# Redesigning a Minibinder Against a Lactococcin 972 Family Bacteriocin

The target was a lactococcin 972 family bacteriocin from Actinomycetes, and the binder was a 65-residue minibinder.

Target sequence: MLINRTSLKAGAKKTAAIASLAGFILVGSASSAQAASGGGALPTSSGGVSPAACSQVSGGTWCRGSEASGVLKHCYSNYSHPTNYHSSTTVMGSATDKGYANAGYFSYSGATGGWAYTCYAYYNSNA

Starting binder sequence: QSDPSSDFDEAAFKAYVAELSERVSREELLSILEDEREYVYDRVEDGEDAEYARKFEAAYQAVRS

A model of the two together, with the target as the first chain:
Amino acid sequence: MLINRTSLKAGAKKTAAIASLAGFILVGSASSAQAASGGGALPTSSGGVSPAACSQVSGGTWCRGSEASGVLKHCYSNYSHPTNYHSSTTVMGSATDKGYANAGYFSYSGATGGWAYTCYAYYNSNA
Amino acid sequence: QSDPSSDFDEAAFKAYVAELSERVSREELLSILEDEREYVYDRVEDGEDAEYARKFEAAYQAVRS
């Protein structure tokens, strides 16, 4: 069966966007010391879930939120860091989950429970 | 007492119920909440989240009434 790869290649004619790495010079001031870890209670929107959000924190990318999982709610905290072994943690009532990952990979954590539980999401840039 | 295992977010519960009420009948709403109620009591049977369960039961009864 030889056609799969050629058929899949035929559609996306796209010039790679040339990310010229021309330096953005000094845009910010590095005036703030970065904490190694952070997080806390996620805000709740209408419908009882926390909207998915990603932020740059402590040199890494932290993504967190909650979503429906059947009749229950699933909370998550995922973190990647380009240089450090790191972790992320989700707490939901008595349920706790913590994931670890090597530099360059996302760690994952999640918990599923009732809708009135507050989702707590954390990250740690130094594991 | 500020125990995360008893952290019942009443606003989140009400928001969820309000959203469901717009999309399902009251009979379906109560059935969904009864499924969640079963989950809550299963955790109590495992010795966890007893204060959450008490608060959930009060909120559930308010919807049912």

Nobody measured binding here: the structures and the effects described are all computed by a structure prediction model.

## Round 1: Y39E

We began on the binder's helix 2, where Y39 packed against the target's L72 and G113. The substitution put a shorter, negatively charged side chain in place of the aromatic ring.

Predicted binding was improved, so E39 entered the working design. E39 still touched L72 but let go of G113. Nearby, binder R43 exchanged a hydrogen bond to S94 for one to the backbone of M92, and P4 came to rest on G93. These small rearrangements don't fully explain the gain.

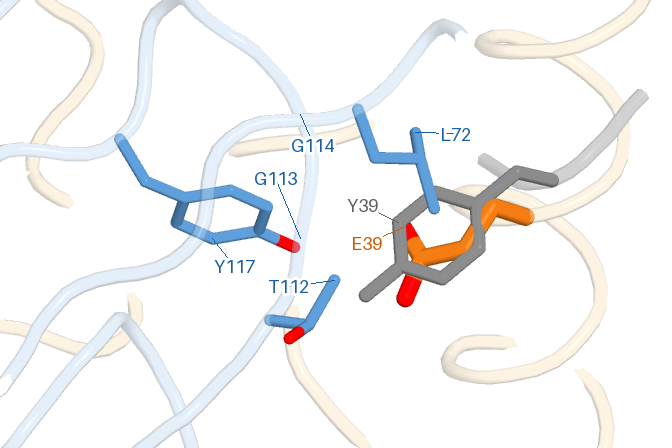
Close-up of Y39E, with the old side chain in gray, the new one in orange and target residues L72, T112, G113, G114 and Y117 in blue. Only one of the repeated predictions is pictured each time, with dashes for its possible hydrogen bonds; a bond that most other predictions lack is treated as absent in the text.

## Round 2: E36D and R43M

Two helix 2 residues changed together. E36 packed on the target's L72 and G114 and hydrogen-bonded to the backbone of W115. R43 hydrogen-bonded to the backbone of M92 and T112 and to Y117, which it also packed against.

The predicted effect was strongly negative, and the working design stayed as it was. The model could not settle on a placement for the variant. Methionine cannot replace arginine's hydrogen bonds, which may have contributed, but this pair doesn't separate the two changes.

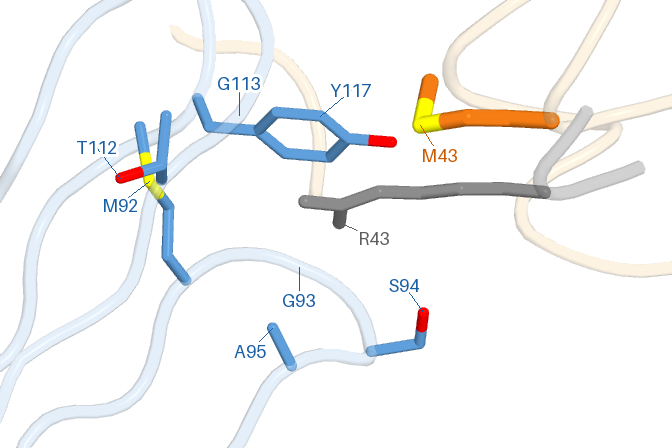
Close-up of R43M, with target residues M92, G93, S94, A95, T112, G113 and Y117.

## Round 3: E36K

Next, position 36 changed alone. The glutamate there, with its contacts to L72 and G114 and its hydrogen bond to the W115 backbone, became lysine, which reverses the charge.

The variant was predicted to bind far more weakly, and E36 was kept. No reliable interface came out of the model. With only one residue altered, the loss belongs to this substitution; a positive charge probably doesn't suit this spot.

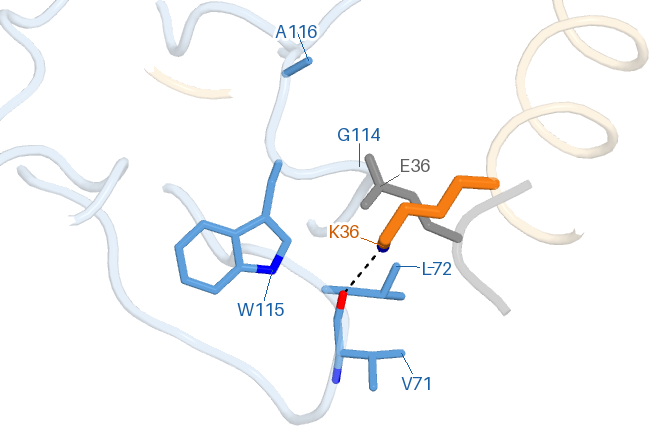
Close-up of E36K, with target residues V71, L72, G114, W115 and A116.

## Round 4: F13K

On helix 1, the binder's F13 laid its ring against the target's A116. Lysine is also long, but it ends in a charge.

Predicted binding was greatly reduced, and phenylalanine stayed. The modelled complex lost its definition. This was again a single substitution, and the likely reason is simple: a charged group is a poor replacement for a greasy ring against alanine.

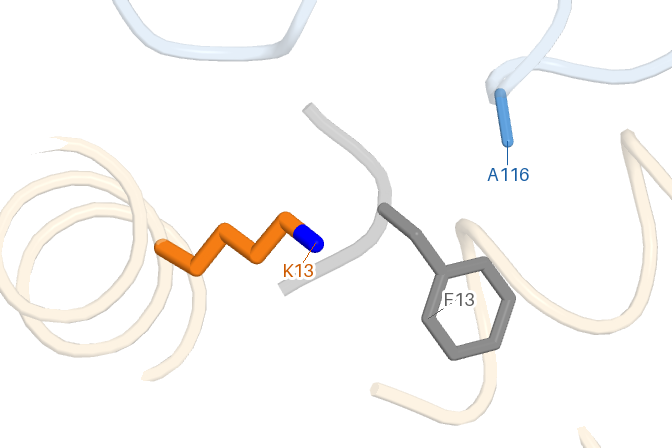
Close-up of F13K, laid onto the earlier design's pose, with target residue A116.

## Round 5: D7E, E19L, E36Y and D49E

Four positions moved at once. In the loops, D7 hydrogen-bonded to the target's T118 and Y120, while D49 hydrogen-bonded to S94, through both its backbone and side chain, and to Y117. E19, on helix 1, only grazed G47. E36 held its place by L72, G114 and W115.

This combination was predicted to bind much more weakly, and none of it was carried forward. With no dependable pose, there were no new contacts to read. The two aspartates had gained length and E36 had lost its charge, but the blame can't be divided.

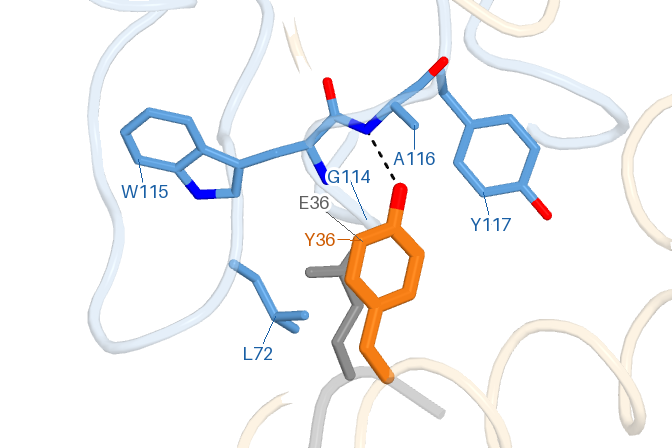
Close-up of E36Y, with target residues L72, G114, W115, A116 and Y117.

## Round 6: F13H and Y16E

Back on helix 1, F13 still packed on A116. One turn along, Y16 packed on the target's W115, hydrogen-bonded to it, and formed another hydrogen bond to the backbone of V71. Histidine and glutamate took their places.

The predicted effect was negative, and large; both aromatics remained in the working design. The variant had no trustworthy placement. Both changes made the surface more polar where it had met A116 and W115, which may be why it failed, though their shares are unknown.

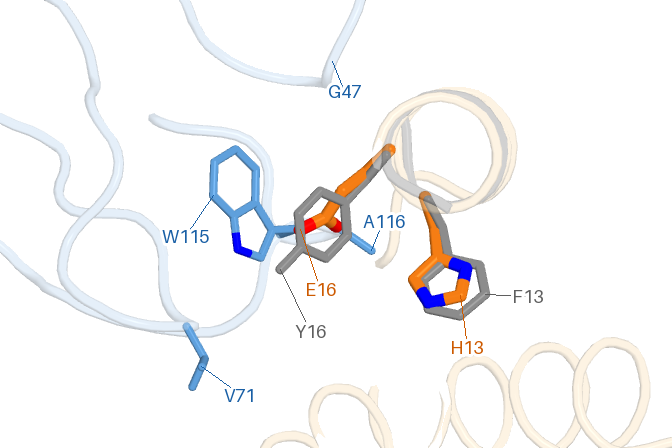
Close-up of Y16E and F13H, laid onto the earlier design's pose, with target residues G47, V71, W115 and A116.

## Round 7: R43F and E48A

Here R43, with its hydrogen bonds to M92, T112 and Y117, became phenylalanine. In the neighboring loop, E48, which packed on and hydrogen-bonded to the target's S94, was cut back to alanine.

Predicted binding improved, and both substitutions joined the working design. F43 kept its packing on Y117, ring against ring, while A48 made only slight contact with S94. Several hydrogen bonds had gone, so the contact list doesn't account for the gain, nor does it say which change helped.

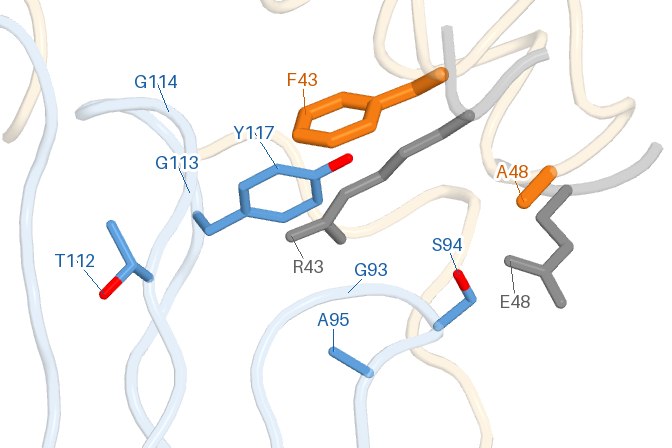
Close-up of R43F and E48A, with target residues G93, S94, A95, T112, G113, G114 and Y117.

## Round 8: I32M, E36Q, V40A and F43R

All four positions lie on helix 2. I32 packed on the target's V71; E36 packed on W115 and hydrogen-bonded to its backbone; V40 had no steady contact; F43 packed on Y117. The last substitution restored the starting arginine.

The set was predicted to bind more tightly, and all four were adopted. Q36 now hydrogen-bonded to the backbone of both V71 and W115 and packed on L72, G114 and W115. R43 recovered its bonds to M92, T112 and Y117. M32 stayed on V71, and A40 just reached Y117. Neutral, polar glutamine plausibly fits position 36 well, but the gain belongs to the group.

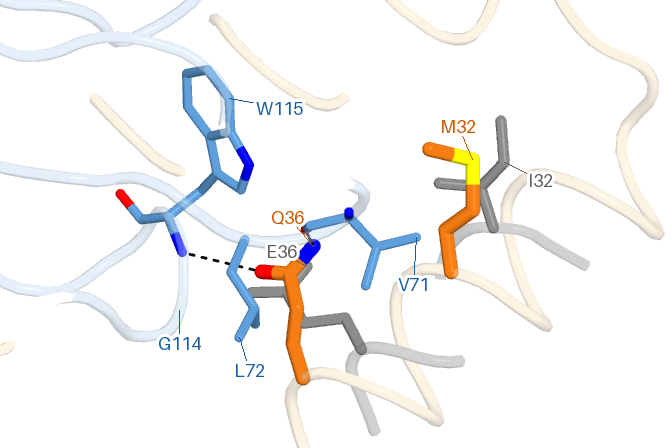
Close-up of E36Q and I32M, with target residues V71, L72, G114 and W115.

## Round 9: Q1V, Q36L, E39G and D49V

Q1 had no steady contact with the target. Q36 had its newly formed network, E39 packed on L72, and D49 packed on G93, S94 and Y117 while hydrogen-bonding to the last two.

Predicted binding fell sharply, and the working design was unchanged. The model offered no firm pose. Leucine and valine cannot make the side-chain hydrogen bonds of glutamine and aspartate, a likely part of the problem, although four changes came together.

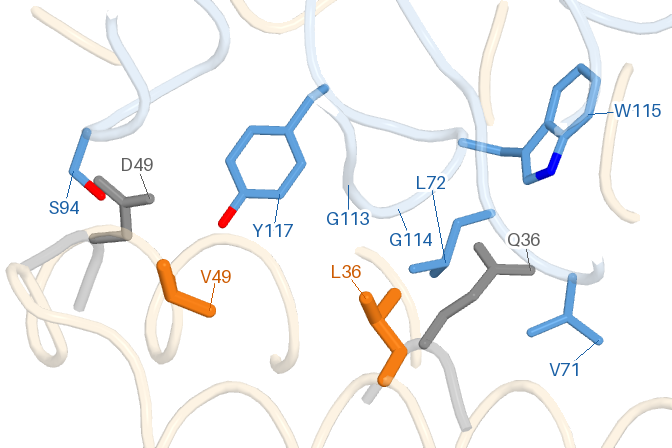
Close-up of Q36L and D49V, laid onto the earlier design's pose, with target residues V71, L72, S94, G113, G114, W115 and Y117.

## Round 10: F13E, E39Q, D49G and Y52F

This round returned to F13 on A116, E39 on L72 and D49 by S94 and Y117. It added Y52, a helix 3 residue packed on A116 and Y117, which lost only its hydroxyl.

The variant was predicted to bind far more weakly, and all four residues reverted. No interface could be read with confidence. A charge at 13 and a missing side chain at 49 are both plausible causes, but neither was tested alone here.

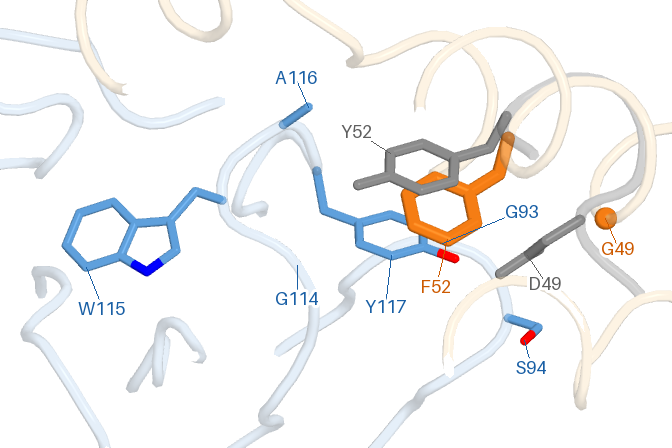
Close-up of Y52F and D49G, laid onto the earlier design's pose, with target residues G93, S94, G114, W115, A116 and Y117.

## Round 11: D7N and A40L

In the binder's first loop, D7 paired backbone to backbone with the target's T118. A40, on helix 2, scarcely met Y117. Asparagine removed a charge; leucine added bulk.

Predicted binding was reduced, and neither was kept. Yet N7 kept its backbone pairing, added a side-chain hydrogen bond to the T118 backbone, and packed on G93, Y117 and T118. L40 gained nothing, and E19 lost G47. The contacts don't explain the result.

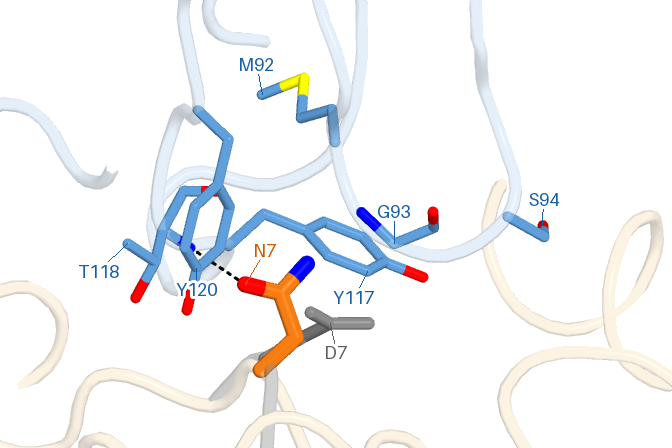
Close-up of D7N, with target residues M92, G93, S94, Y117, T118 and Y120.

## Round 12: Y52F and F56Y

On helix 3, a hydroxyl was removed from one ring and added to another. Y52 packed on A116 and Y117; F56 lightly touched A116.

The predicted effect was strongly negative, so Y52 and F56 remained. F52 held the same two neighbors and Y56 packed on A116, but the whole binder shifted. D9 gained a salt bridge to the target's K73, while Q36 lost L72 and its bond to V71. The added polar group beside A116 may have been unwelcome, but the pair can't settle it.

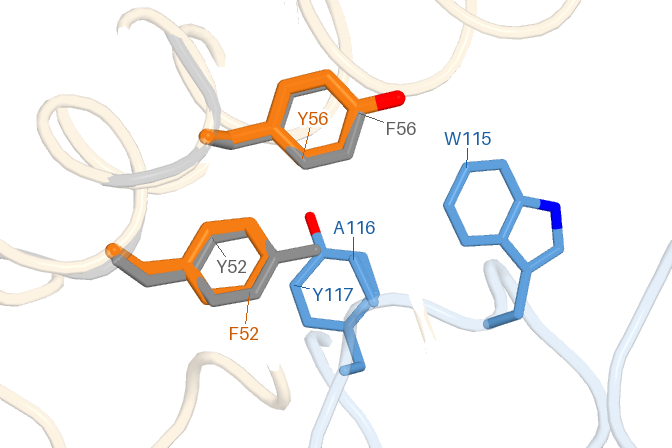
Close-up of Y52F and F56Y, with the old binder laid onto the new pose and target residues W115, A116 and Y117.

## Round 13: R43M

This time methionine replaced R43 by itself. The arginine was hydrogen-bonded to the backbone of M92 and T112 and to Y117, and packed on Y117.

It was predicted to bind much more weakly, and arginine stayed. M43 still packed on Y117 but, with no polar group to offer, lost all those hydrogen bonds. Q36 also lost L72 and G114. In this background, the arginine's polar contacts probably matter.

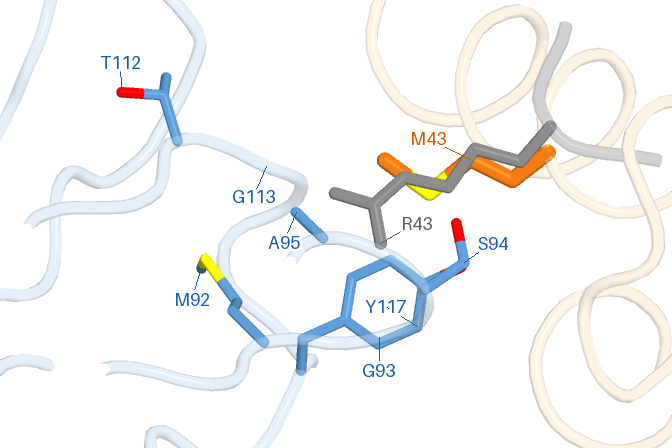
Close-up of R43M, with target residues M92, G93, S94, A95, T112, G113 and Y117.

## Round 14: P4F

P4 sits in the binder's opening loop, packed against the target's Y120. Phenylalanine offered a much larger surface.

Predicted binding was reduced, and proline was retained. F4 did reach further, touching V91, G93 and Y120. Meanwhile D49 lost G93 and its hydrogen bonds to S94. The bulkier ring may have gained its contacts at the expense of better ones.

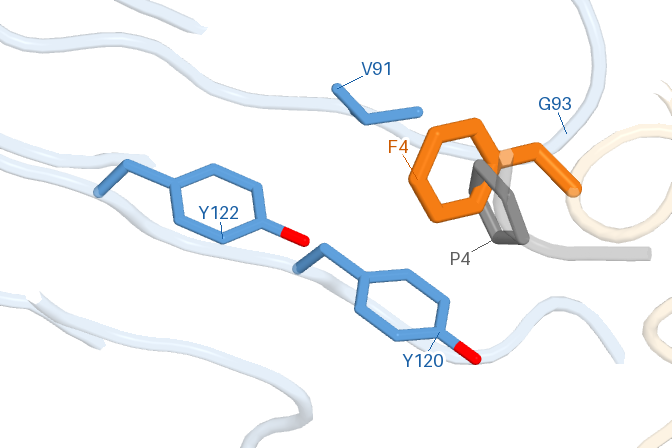
Close-up of P4F, with target residues V91, G93, Y120 and Y122.

## Round 15: E19T and E39A

E19 on helix 1 packed on the target's G47, and E39 on helix 2 packed on L72. Both became smaller and uncharged.

Predicted binding dropped steeply, and both glutamates were kept. T19 only brushed G47, as its shorter side chain would suggest. A39 still met L72, while Q36 lost G114. Those modest losses hardly explain so large a drop.

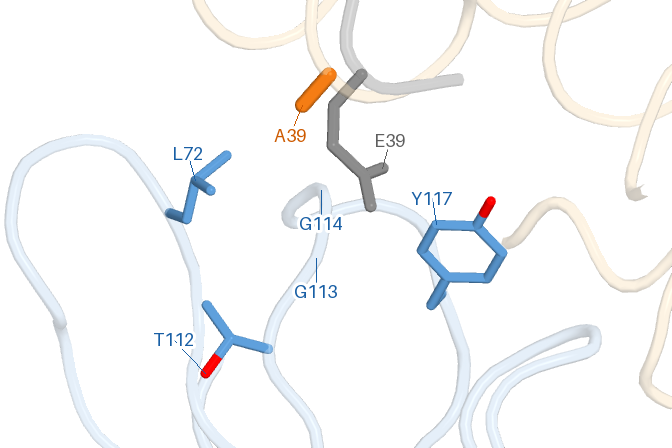
Close-up of E39A, with target residues L72, T112, G113, G114 and Y117.

## Round 16: F8L, D9E, F13W and Y52F

F8, F13 and Y52 all packed on the target's A116. D9 paired with A116 backbone to backbone and hydrogen-bonded to T44.

The predicted effect was negative, and large, so nothing changed in the working design. The binder was placed elsewhere: L8 and E9 skimmed C54, W13 packed on F106, and F52 lay against C63, F106 and Y108. Altering so much of the A116 contact at once may have cost the binder its original site.

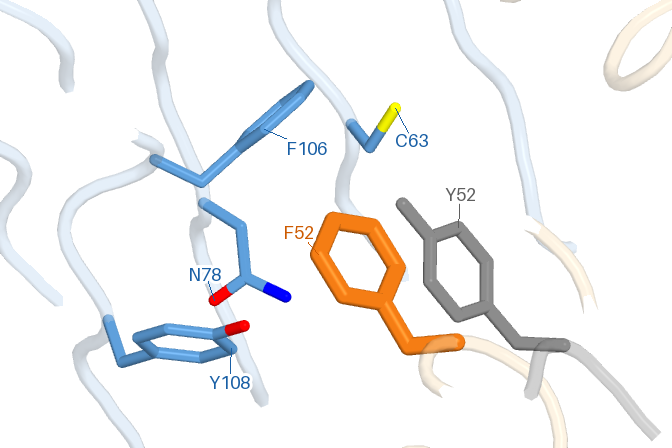
Close-up of Y52F, with the old binder laid onto the new pose and target residues C63, N78, F106 and Y108.

## Round 17: Y16R, A40L, R43L and Y52M

Y16 packed on W115, A40 barely met Y117, R43 held its hydrogen bonds to M92, T112 and Y117, and Y52 packed on A116 and Y117.

This variant was predicted to bind far more weakly, and it was set aside. The model found no convincing arrangement. Two aromatic rings and the arginine's hydrogen-bonding group had disappeared together, a likely but undivided cause.

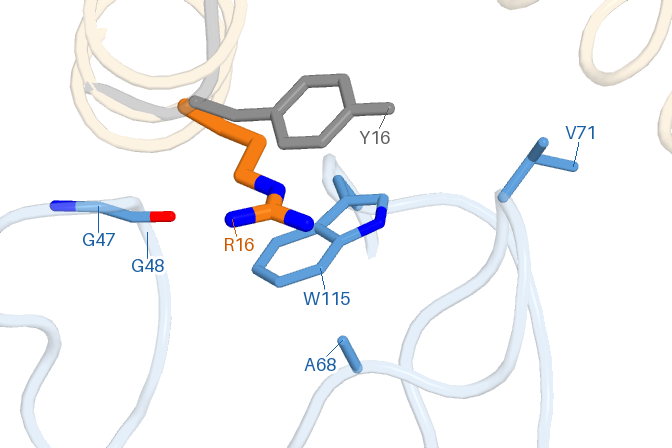
Close-up of Y16R, laid onto the earlier design's pose, with target residues G47, G48, A68, V71 and W115.

## The best design

The best design was the one adopted in round 8. It differs from the start by I32M, E36Q, Y39E, V40A and E48A, and its predicted binding is far better.

Best binder sequence: QSDPSSDFDEAAFKAYVAELSERVSREELLSMLEDQREEAYDRVEDGADAEYARKFEAAYQAVRS

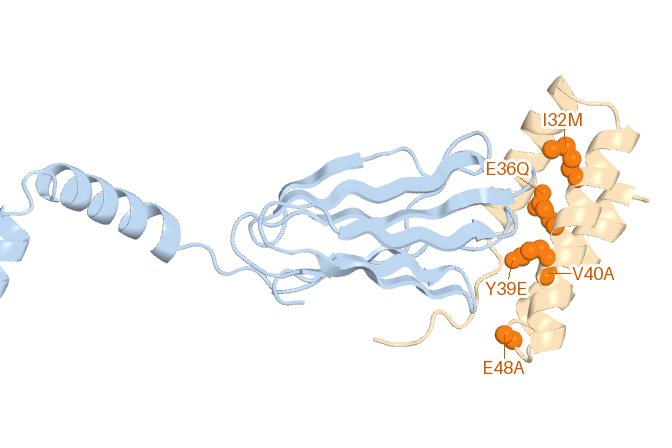
The whole final complex, with the target in pale blue, the binder in pale orange and the side chains that differ from the start as orange spheres.

## What this target wants from a binder

The predictions favor an aromatic patch over the target's W115, A116 and Y117, supplied by F8, F13, Y16 and Y52. Phenylalanine at 13 has the clearest support, since lysine alone was enough to spoil the prediction. Replacements at 8, 16 and 52 also fared badly, but always in company.

Around that patch, they favor polar side chains that can hydrogen-bond. At 36, glutamine came with a gain, while lysine alone did great harm. At 43, arginine is the safer choice: methionine alone was much worse, though phenylalanine was accepted once alongside E48A. Aspartate at 49 bonds with S94 and Y117, and glutamate, valine and glycine all failed there, each within a larger set.

Glutamate at 39 was better than tyrosine on its own merits, even though its contacts don't show why. Proline at 4 is preferable to a bulky ring, and alanine at 48 is acceptable. Above all, the predictions advise against putting charge into the aromatic patch, and against judging a substitution by how many contacts it adds: P4F reached more of the target and was still predicted to bind more weakly.